# Reading a minibinder interface on an ArsR family regulator

Target, an ArsR family transcriptional regulator from Actinomycetes (possibly one domain of it): MVTRDDQPVVSDERGLPLRQLRRPEHLKALAHPRRMQLLDLLVAEGPLTASQCAERLGDSAASCSYHLRQLARFGFVVEAEGGAGRNRPWRWAPIGNHISAGGSPAERAAAEALGAVLDARNLERIRGWSQRRANDPWREAADASDWTLRLTEQELADLVQAITALIVPLQKRTFDGVVPDGSRLVDVLTYLLPRPDAPAADA

Starting binder, 73 residues: LISFEQLLEFLKNMEQYYEATADQFSDEQKEEAERLLREAFEKSDRGEPFSETYNELKRHVRKVLGITRVQYL

Folding the sequences together gives this model.
């Protein structure tokens, strides 16, 4: 018997569909670099069959099919129309993820492992852009800038809210499947990170 | 940095999010969330700034739920 083990989909504080990922099995389903590559591929080029994913990633159809089924068990991908049996294409489910570090050691470890996979994925996105920027026709519209700001905690929170307010309408449109003429996927990576305080003389 | 109307929309969404996740809150955590919601809505109804109260509410809800990261693919 095949059962789906989805978390409930709710509307978050931003008005976007999300699921809360707290259980180790859900976190571990995403905490795999190949499964993240499959999600990225389906977002960019989906719907795709497992064989098409294998061609794109240089992997076997059996391996891609396995990983796609693991993602589907937890609702991260779904089968799309337009195929028969094992040749049905897959597509990404446009639902956000709130990653929760639960109270148990296993829950914390799973959340940390997923965080590490996501950090590595974002570092590769940055590195990939640095390598291709000179030849990209959108290089002058894109931005890569670093800022160091002296902020109060309240100013930091307010800046987070302002950035969120700019992004949310565009994210809603993307989740709705709207593809404007001439559009491309753009990675928007936001990290607003307090630096550690100066080290104490003794801890 | 955002308009009063934009922040009010976030507050309304936060109320719904809290209600959808309230089973994860202890009685004390519910009392605090509901106090902050009341305070934020009361300030909003009087036309007063409420961003500080909203941010406090957001921190409380995210701490109870253990949220460390948000991802939209």
């Amino acid at each position: 018997m095949v059962t789906r083990d989805d978390q409930p989909v709710v509307s978050d504080e931003r008005g976007l569909p999300l699921r809360q990922l707290r259980r180790p099995e859900h976190l571990k389903a995403l905490a795999h670099p190949r499964r993240m590559q499959l999600l990225d591929l389906l977002v960019a080029e989906g719907p795709l069959t497992a064989s098409q994913c294998a061609e794109r990633l240089g992997d076997s159809a059996a391996s891609c099919s396995y990983h796609l089924r693991q993602l589907a068990r937890f609702g991260f991908v779904v089968e799309a129309e337009g195929g028969a049996g094992r040749n049905r294409p897959w597509r990404w489910a446009p639902i956000g993820n709130h990653i929760s570090a639960g109270g148990s050691p296993a829950e914390r470890a799973a959340a940390e492992a997923l965080g590490a996979v996501l950090d590595a994925r974002n570092l590769e996105r940055i590195r990939g852009w640095s390598q291709r920027r000179a030849n990209d026709p959108w290089r002058e519209a894109a931005d890569a800038s670093d800022w160091t700001l002296r902020l109060t905690e309240q100013e930091l929170a307010d800046l987070v809210q302002a950035i969120t307010a700019l992004i949310v309408p565009l994210q809603k449109r993307t989740f709705d499947g709207v593809v404007p003429d001439g559009s491309r996927l753009v990675d928007v990576l936001t990290y607003l990170l307090p630096r550690p305080d100066a080290p104490a003389a003794d801890a | 940095l955002i308009s009063f109307e934009q922040l009010l929309e976030f507050l309304k969404n936060m109320e719904q999010y809290y209600e959808a996740t309230a089973d994860q809150f202890s009685d004390e955590q519910k009392e605090e969330a509901e106090r902050l919601l009341r305070e934020a809505f009361e300030k909003s109804d009087r036309g007063e700034p409420f961003s500080e109260t909203y941010n406090e509410l957001k921190r409380h809800v995210r701490k109870v739920l253990g949220i460390t990261r948000v991802q939209y693919l």

The binder's C-terminal strand paired with target N97–I99. Its first helix lay along target V10–R14, while its N-terminus and third helix met the target helix spanning E153–A165.

All structures and binding outcomes here were computed, and none was measured. Each step mutated the current lead, meaning the best binder so far, and was compared with it.

## 1. R59→K + L73→G

Binder R59, in helix 3, only grazed target E153, and the terminal L73 rested on target L39 and W92. Under the double mutation, predicted binding was essentially unaffected, so the lead stood.

K59 formed a salt bridge with target E153, while G73 gave up the hydrophobic packing and hydrogen-bonded through its backbone to target R121. Gains and losses may have cancelled, but neither mutation was tested alone.

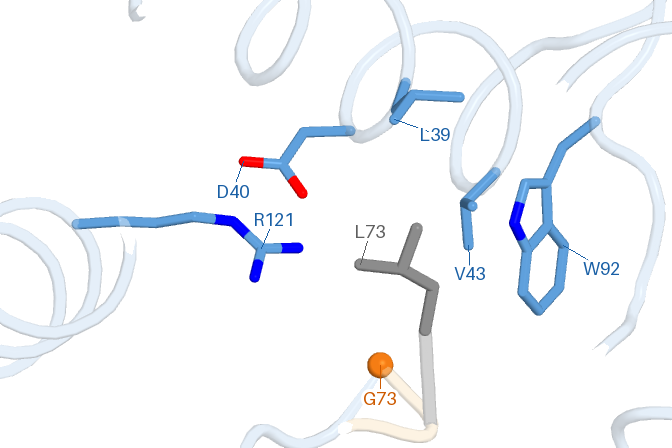
L73→G near target L39, W92 and R121, with the old side chain gray, the new one orange and target residues blue. These views use one predicted model apiece and draw its polar contacts as dashes; the text counts only contacts that most of the models share.

## 2. Q71→M

Binder Q71, in the strand, hydrogen-bonded to target N97 through both backbone and side chain, and touched target L118. The variant was expected to bind about as tightly as the current lead and was not kept.

M71 preserved the backbone pairing and packed on target N97 and L118, apparently an even trade for the side-chain hydrogen bond.

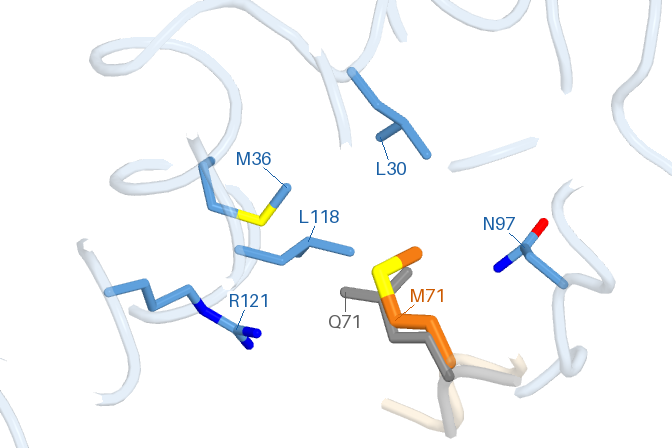
Q71→M beside target N97 and L118.

## 3. Y17→F

Binder Y17, in helix 1, lay against target V10, D12, E13 and H98, hydrogen-bonding to the histidine. Removing its hydroxyl left predicted binding much as it was, and the lead was unchanged.

F17 lost that bond but kept the packing and added target L18. The ring probably mattered more than the hydroxyl.

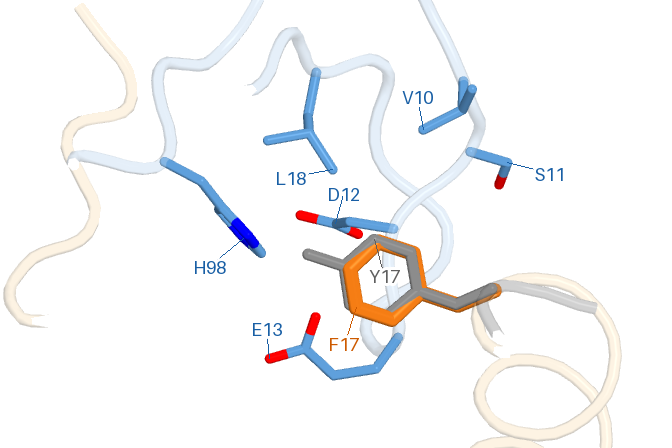
Y17→F among target V10, D12, E13, L18 and H98.

## 4. Y72→K

Binder Y72, just past the strand, hydrogen-bonded to target D12 and nestled among target R14, L16, G96, Q171 and F175. The mutation left a far weaker predicted binder and was dropped.

K72 made a salt bridge with target D12 but lost the packing on R14, G96 and F175. A charge pair seemingly could not replace a broad ring in this pocket.

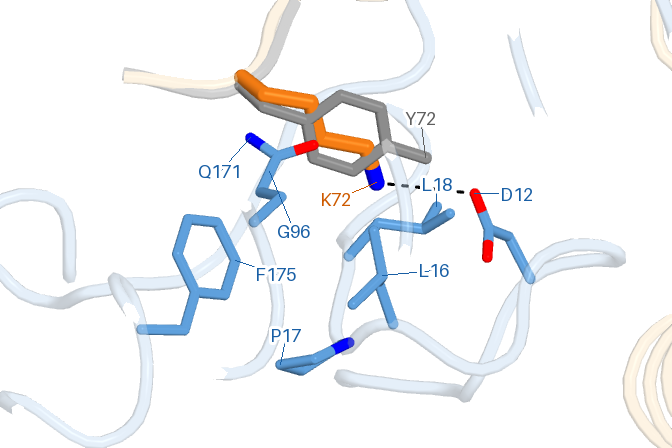
Y72→K among target D12, L16, G96, Q171 and F175.

## 5. R69→M

Binder R69, in the strand, paired with target I99 and packed on I99 and L118. Its tip formed a salt bridge with target D119 and hydrogen bonds to target Y191 and the G115 backbone. After the mutation, computed affinity fell sharply, and arginine stayed.

M69 retained the pairing and packing but none of the polar contacts at the tip, suggesting that the charged guanidinium group was what this site needed.

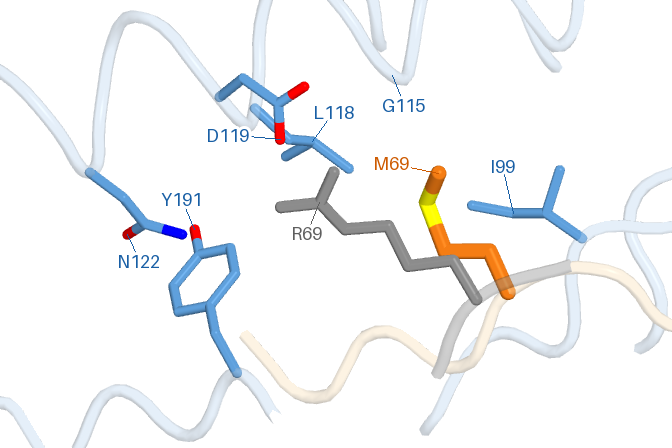
R69→M near target I99, G115, L118, D119 and Y191.

## 6. I2→F

Binder I2, in the N-terminal loop, sat on target Q161 and A162. With phenylalanine there, the modelled interaction was disfavoured, and the variant was set aside.

F2 touched the same residues, but binder F10 lost contact with target T164. The larger ring may have disturbed neighbouring packing.

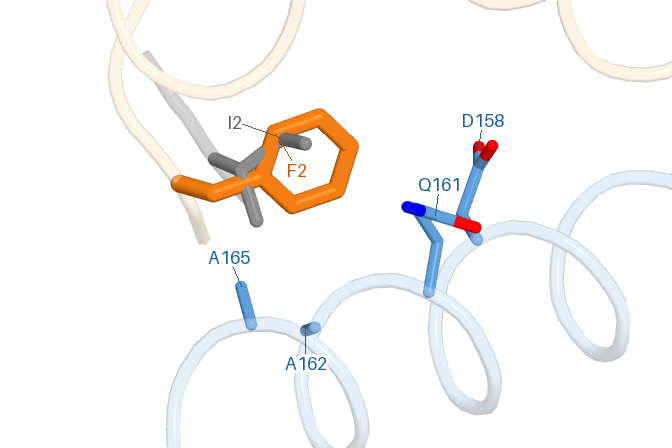
I2→F against target Q161 and A162.

## 7. I67→T

Binder I67, in the loop before the strand, leaned on target H98. The variant was expected to bind more tightly and became the current lead.

T67 kept that packing and added a hydrogen bond to target H98, while binder Y17 let go of the histidine and binder T68 gained contact with target A101. Threonine is branched like isoleucine, but its hydroxyl plausibly suited the polar imidazole better.

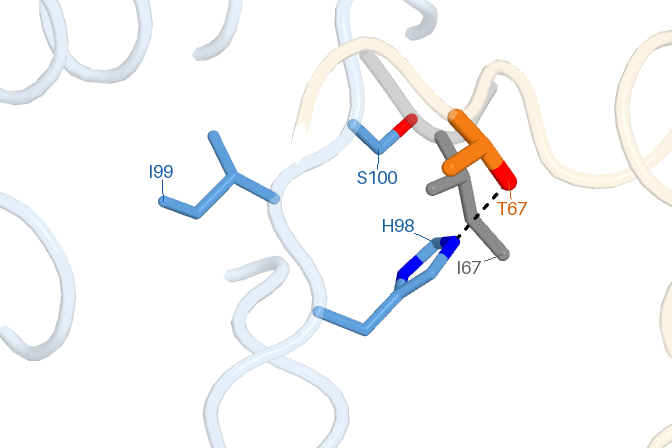
I67→T beside target H98, I99 and S100.

## 8. Q71→M

In the lead carrying T67, binder Q71 still hydrogen-bonded to target N97 and touched L118. Here methionine greatly reduced predicted binding and was rejected.

M71 kept the backbone pairing and packed on target L30, N97 and L118. Farther away, binder L1 lost target A162 and binder F10 lost target R14. These shifts did not clearly explain so large a departure from step 2.

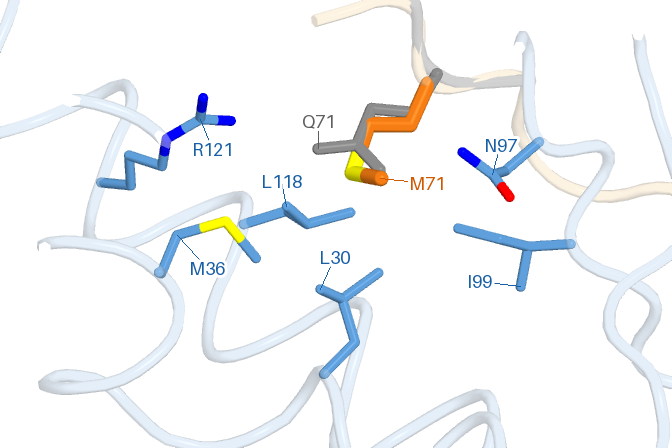
Q71→M among target L30, N97 and L118.

## 9. N13→K + Y17→Q

In helix 1, binder N13 touched target E13, and binder Y17 covered target V10, D12 and E13. The pair left a much weaker predicted binder and was discarded.

No reliable bound arrangement emerged, so new contacts could not be read. Losing the ring was a plausible cause, though the lysine could also have contributed.

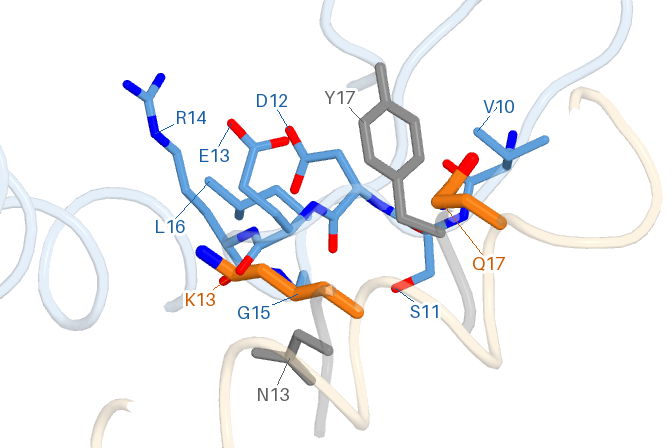
N13→K + Y17→Q overlaid on the earlier design's pose, near target V10, D12, E13 and R14.

## 10. Y72→V

Binder Y72 now hydrogen-bonded to target D12 and R14 while still filling the pocket beside target L16 and F175. After the mutation, predicted affinity dropped steeply, and tyrosine stayed.

The complex could not be modelled with confidence. Since both lysine and valine fared badly, the pocket probably needed a large ring, perhaps with its hydroxyl.

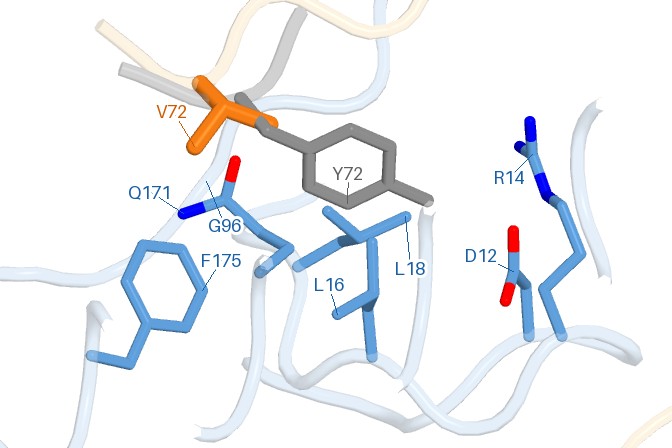
Y72→V among target D12, R14, L16, Q171 and F175.

## 11. T68→V + Q71→F

Binder T68, in the strand, bonded to the target I99 backbone through its own backbone and its hydroxyl, and touched target A101. Binder Q71 met target N97 and L118. Under these mutations, the predicted interaction was strongly disfavoured, and the lead stood.

The binder's placement was too uncertain to interpret. A rigid ring at 71 might have crowded the site, but this step could not separate the two changes.

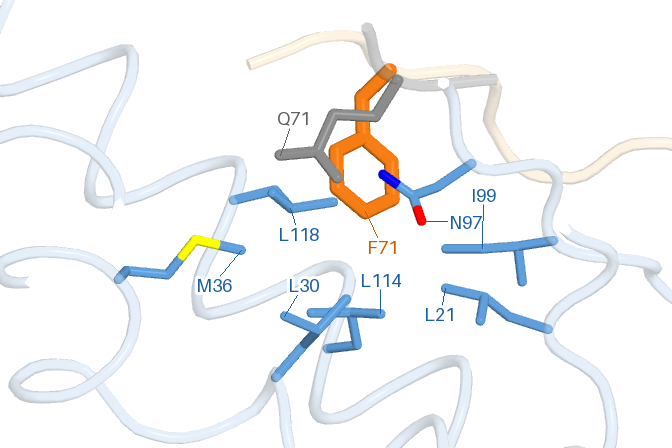
Q71→F near target L30, M36, N97 and L118.

## 12. N55→Y + T68→V

Binder N55, in helix 3, touched target A157 and hydrogen-bonded to target D158. Binder T68 again lay against target I99 and A101. The variant was expected to bind more tightly and became the current lead.

Y55 packed on target E153 and A157 and hydrogen-bonded to E153. V68 kept the strand pairing and the A101 contact without a hydroxyl, while binder R62 lost its salt bridge to target E13. The ring's wider coverage may have helped, though neither mutation could be credited alone. Valine's acceptability here cast suspicion on F71 in step 11.

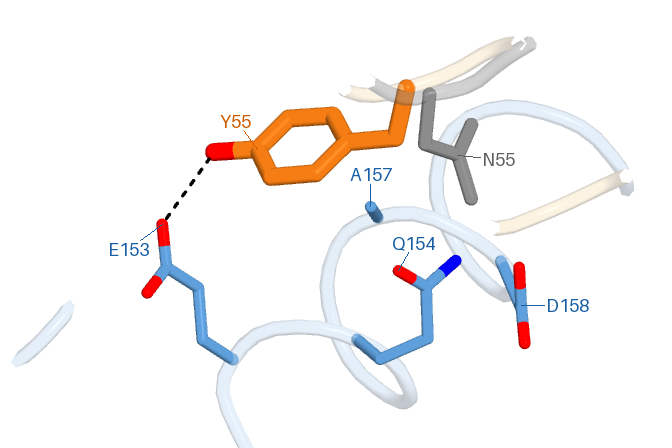
N55→Y beside target E153, A157 and D158.

## 13. L1→F

Binder L1, at the N-terminus, packed on target D158, L159 and A162. Phenylalanine cut predicted binding severely and was not kept.

No dependable pose was obtained. As at position 2, an aromatic ring may have fitted this helix surface less well than an aliphatic side chain.

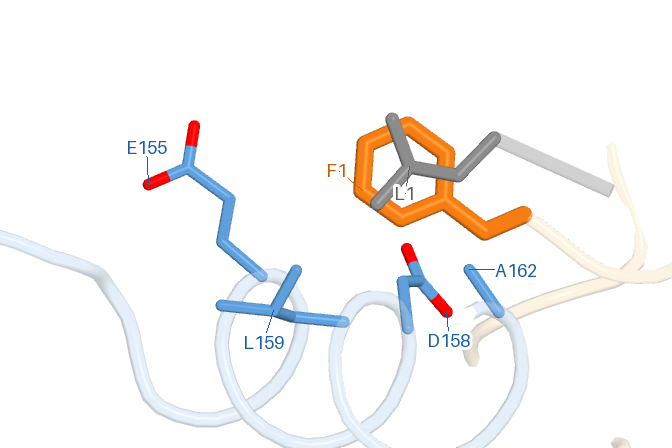
L1→F overlaid on the earlier design's pose, near target D158, L159 and A162.

## 14. E52→M

Binder E52, in helix 3, touched only target Q154. The mutation left a far weaker binder in the prediction, so glutamate remained.

The model gave no trustworthy complex, and the modest original contact did not explain a loss this large.

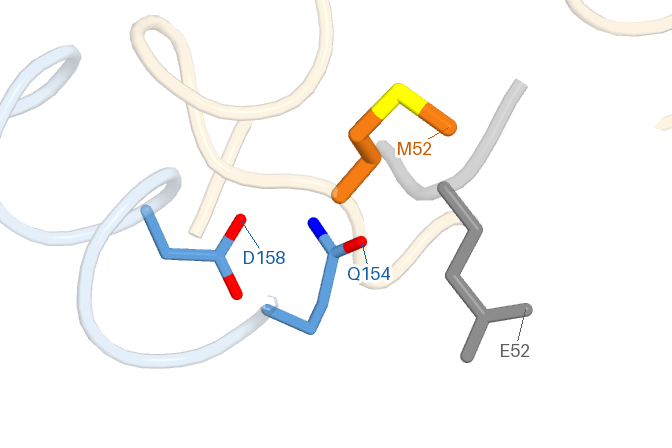
E52→M overlaid on the earlier design's pose, near target Q154 and D158.

## 15. N13→W

Binder N13, in helix 1, rested on target E13. After the mutation, computed affinity was roughly level with the current lead, which was retained.

W13 spread over target E13, R14, G15, V168 and K172. The position evidently had room for bulk, but more contact did not mean better predicted binding.

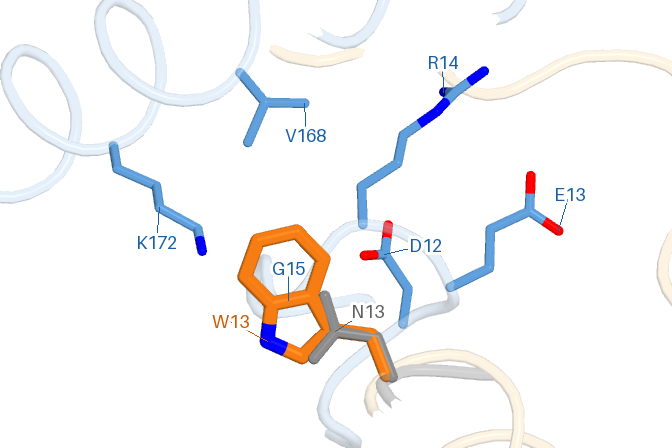
N13→W near target E13, R14, G15, V168 and K172.

## 16. I2→F + G66→V

Binder I2 sat on target Q161 and A162, and binder G66, in the loop before the strand, made a backbone hydrogen bond with target A101. Under this pair, the modelled interaction was heavily disfavoured, and both mutations were dropped.

No convincing bound structure resulted. F2 had already been unfavourable in step 6, and valine may also have restricted a backbone that relied on glycine's flexibility.

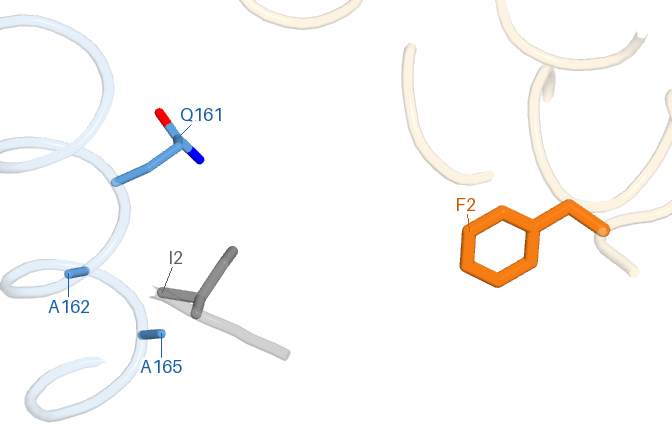
I2→F overlaid on the earlier design's pose, near target Q161, A162 and A165.

## 17. Q71→M

In the lead carrying Y55, T67 and V68, binder Q71 retained its hydrogen bonds to target N97 and its contact with L118. This variant was expected to bind more tightly and became the current lead.

M71 kept the backbone pairing and packed on target N97 and L118. Elsewhere, binder R62 regained its salt bridge to target E13, and binder Q24 hydrogen-bonded to target Q20. The local contacts matched step 2, so they could not explain the gain. The differing outcomes may have reflected the surrounding sequence or variability in the predictions.

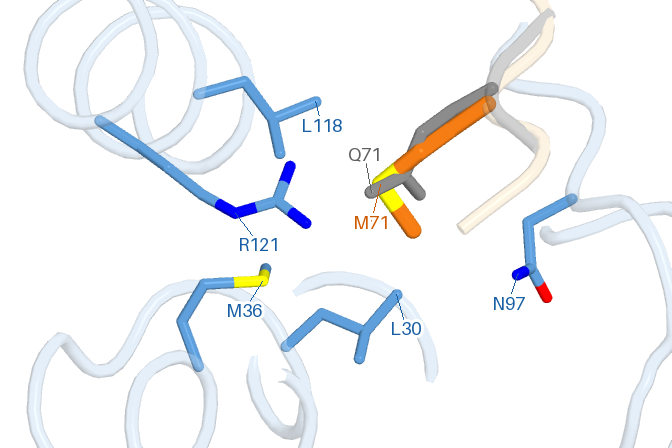
Q71→M near target L30, N97 and L118.

## 18. Y17→V

Binder Y17 lay across target V10, D12, E13 and L18. Valine sharply reduced predicted binding and was rejected.

V17 reached only target D12, and binder F10 and N13 lost contact with target R14. Together with steps 3 and 9, this suggested that the patch needed a broad aromatic side chain.

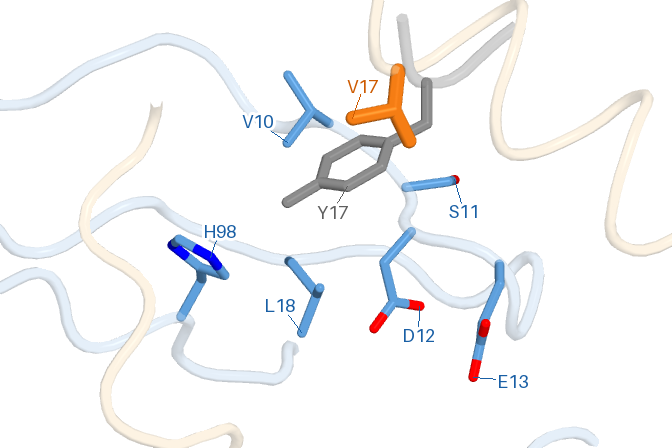
Y17→V among target V10, D12, E13 and L18.

## The resulting binder

The best design, from step 17: LISFEQLLEFLKNMEQYYEATADQFSDEQKEEAERLLREAFEKSDRGEPFSETYYELKRHVRKVLGTVRVMYL

It carried N55→Y + I67→T + T68→V + Q71→M. Its interface was modelled with confidence, and it was predicted to bind far better than the starting binder.

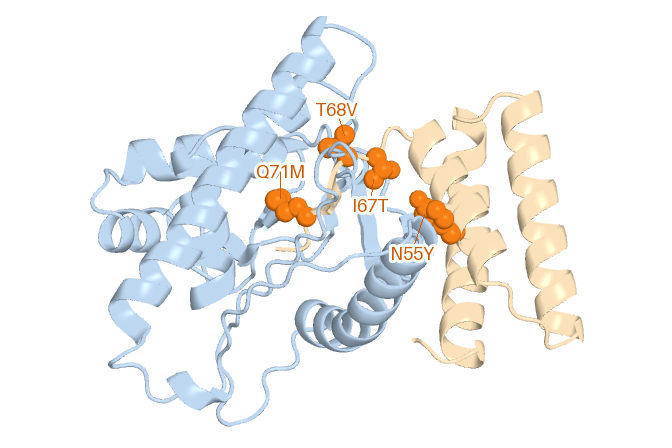
The whole final complex, with the target pale blue, the binder pale orange and side chains that differ from the start as orange spheres.

## What this target wants from a binder

The predictions favoured a binder strand paired with target N97–I99, anchored by arginine at 69 facing target D119 and tyrosine at 72 in the pocket around target D12, L16 and F175. They also favoured an aromatic ring at binder position 17, over target V10–E13, and a small hydrogen-bonding threonine at 67, beside target H98.

Along the target's E153–A165 helix, the predictions preferred aliphatic residues at binder positions 1 and 2 and, for unclear reasons, glutamate over methionine at 52. Tyrosine at 55 and valine at 68 were supported only as a pair, and methionine at 71 helped in just one background.

The changes to avoid, by these predictions, were removing the rings at 17 or 72, losing the charged tip at 69, and placing phenylalanine at 1, 2 or probably 71.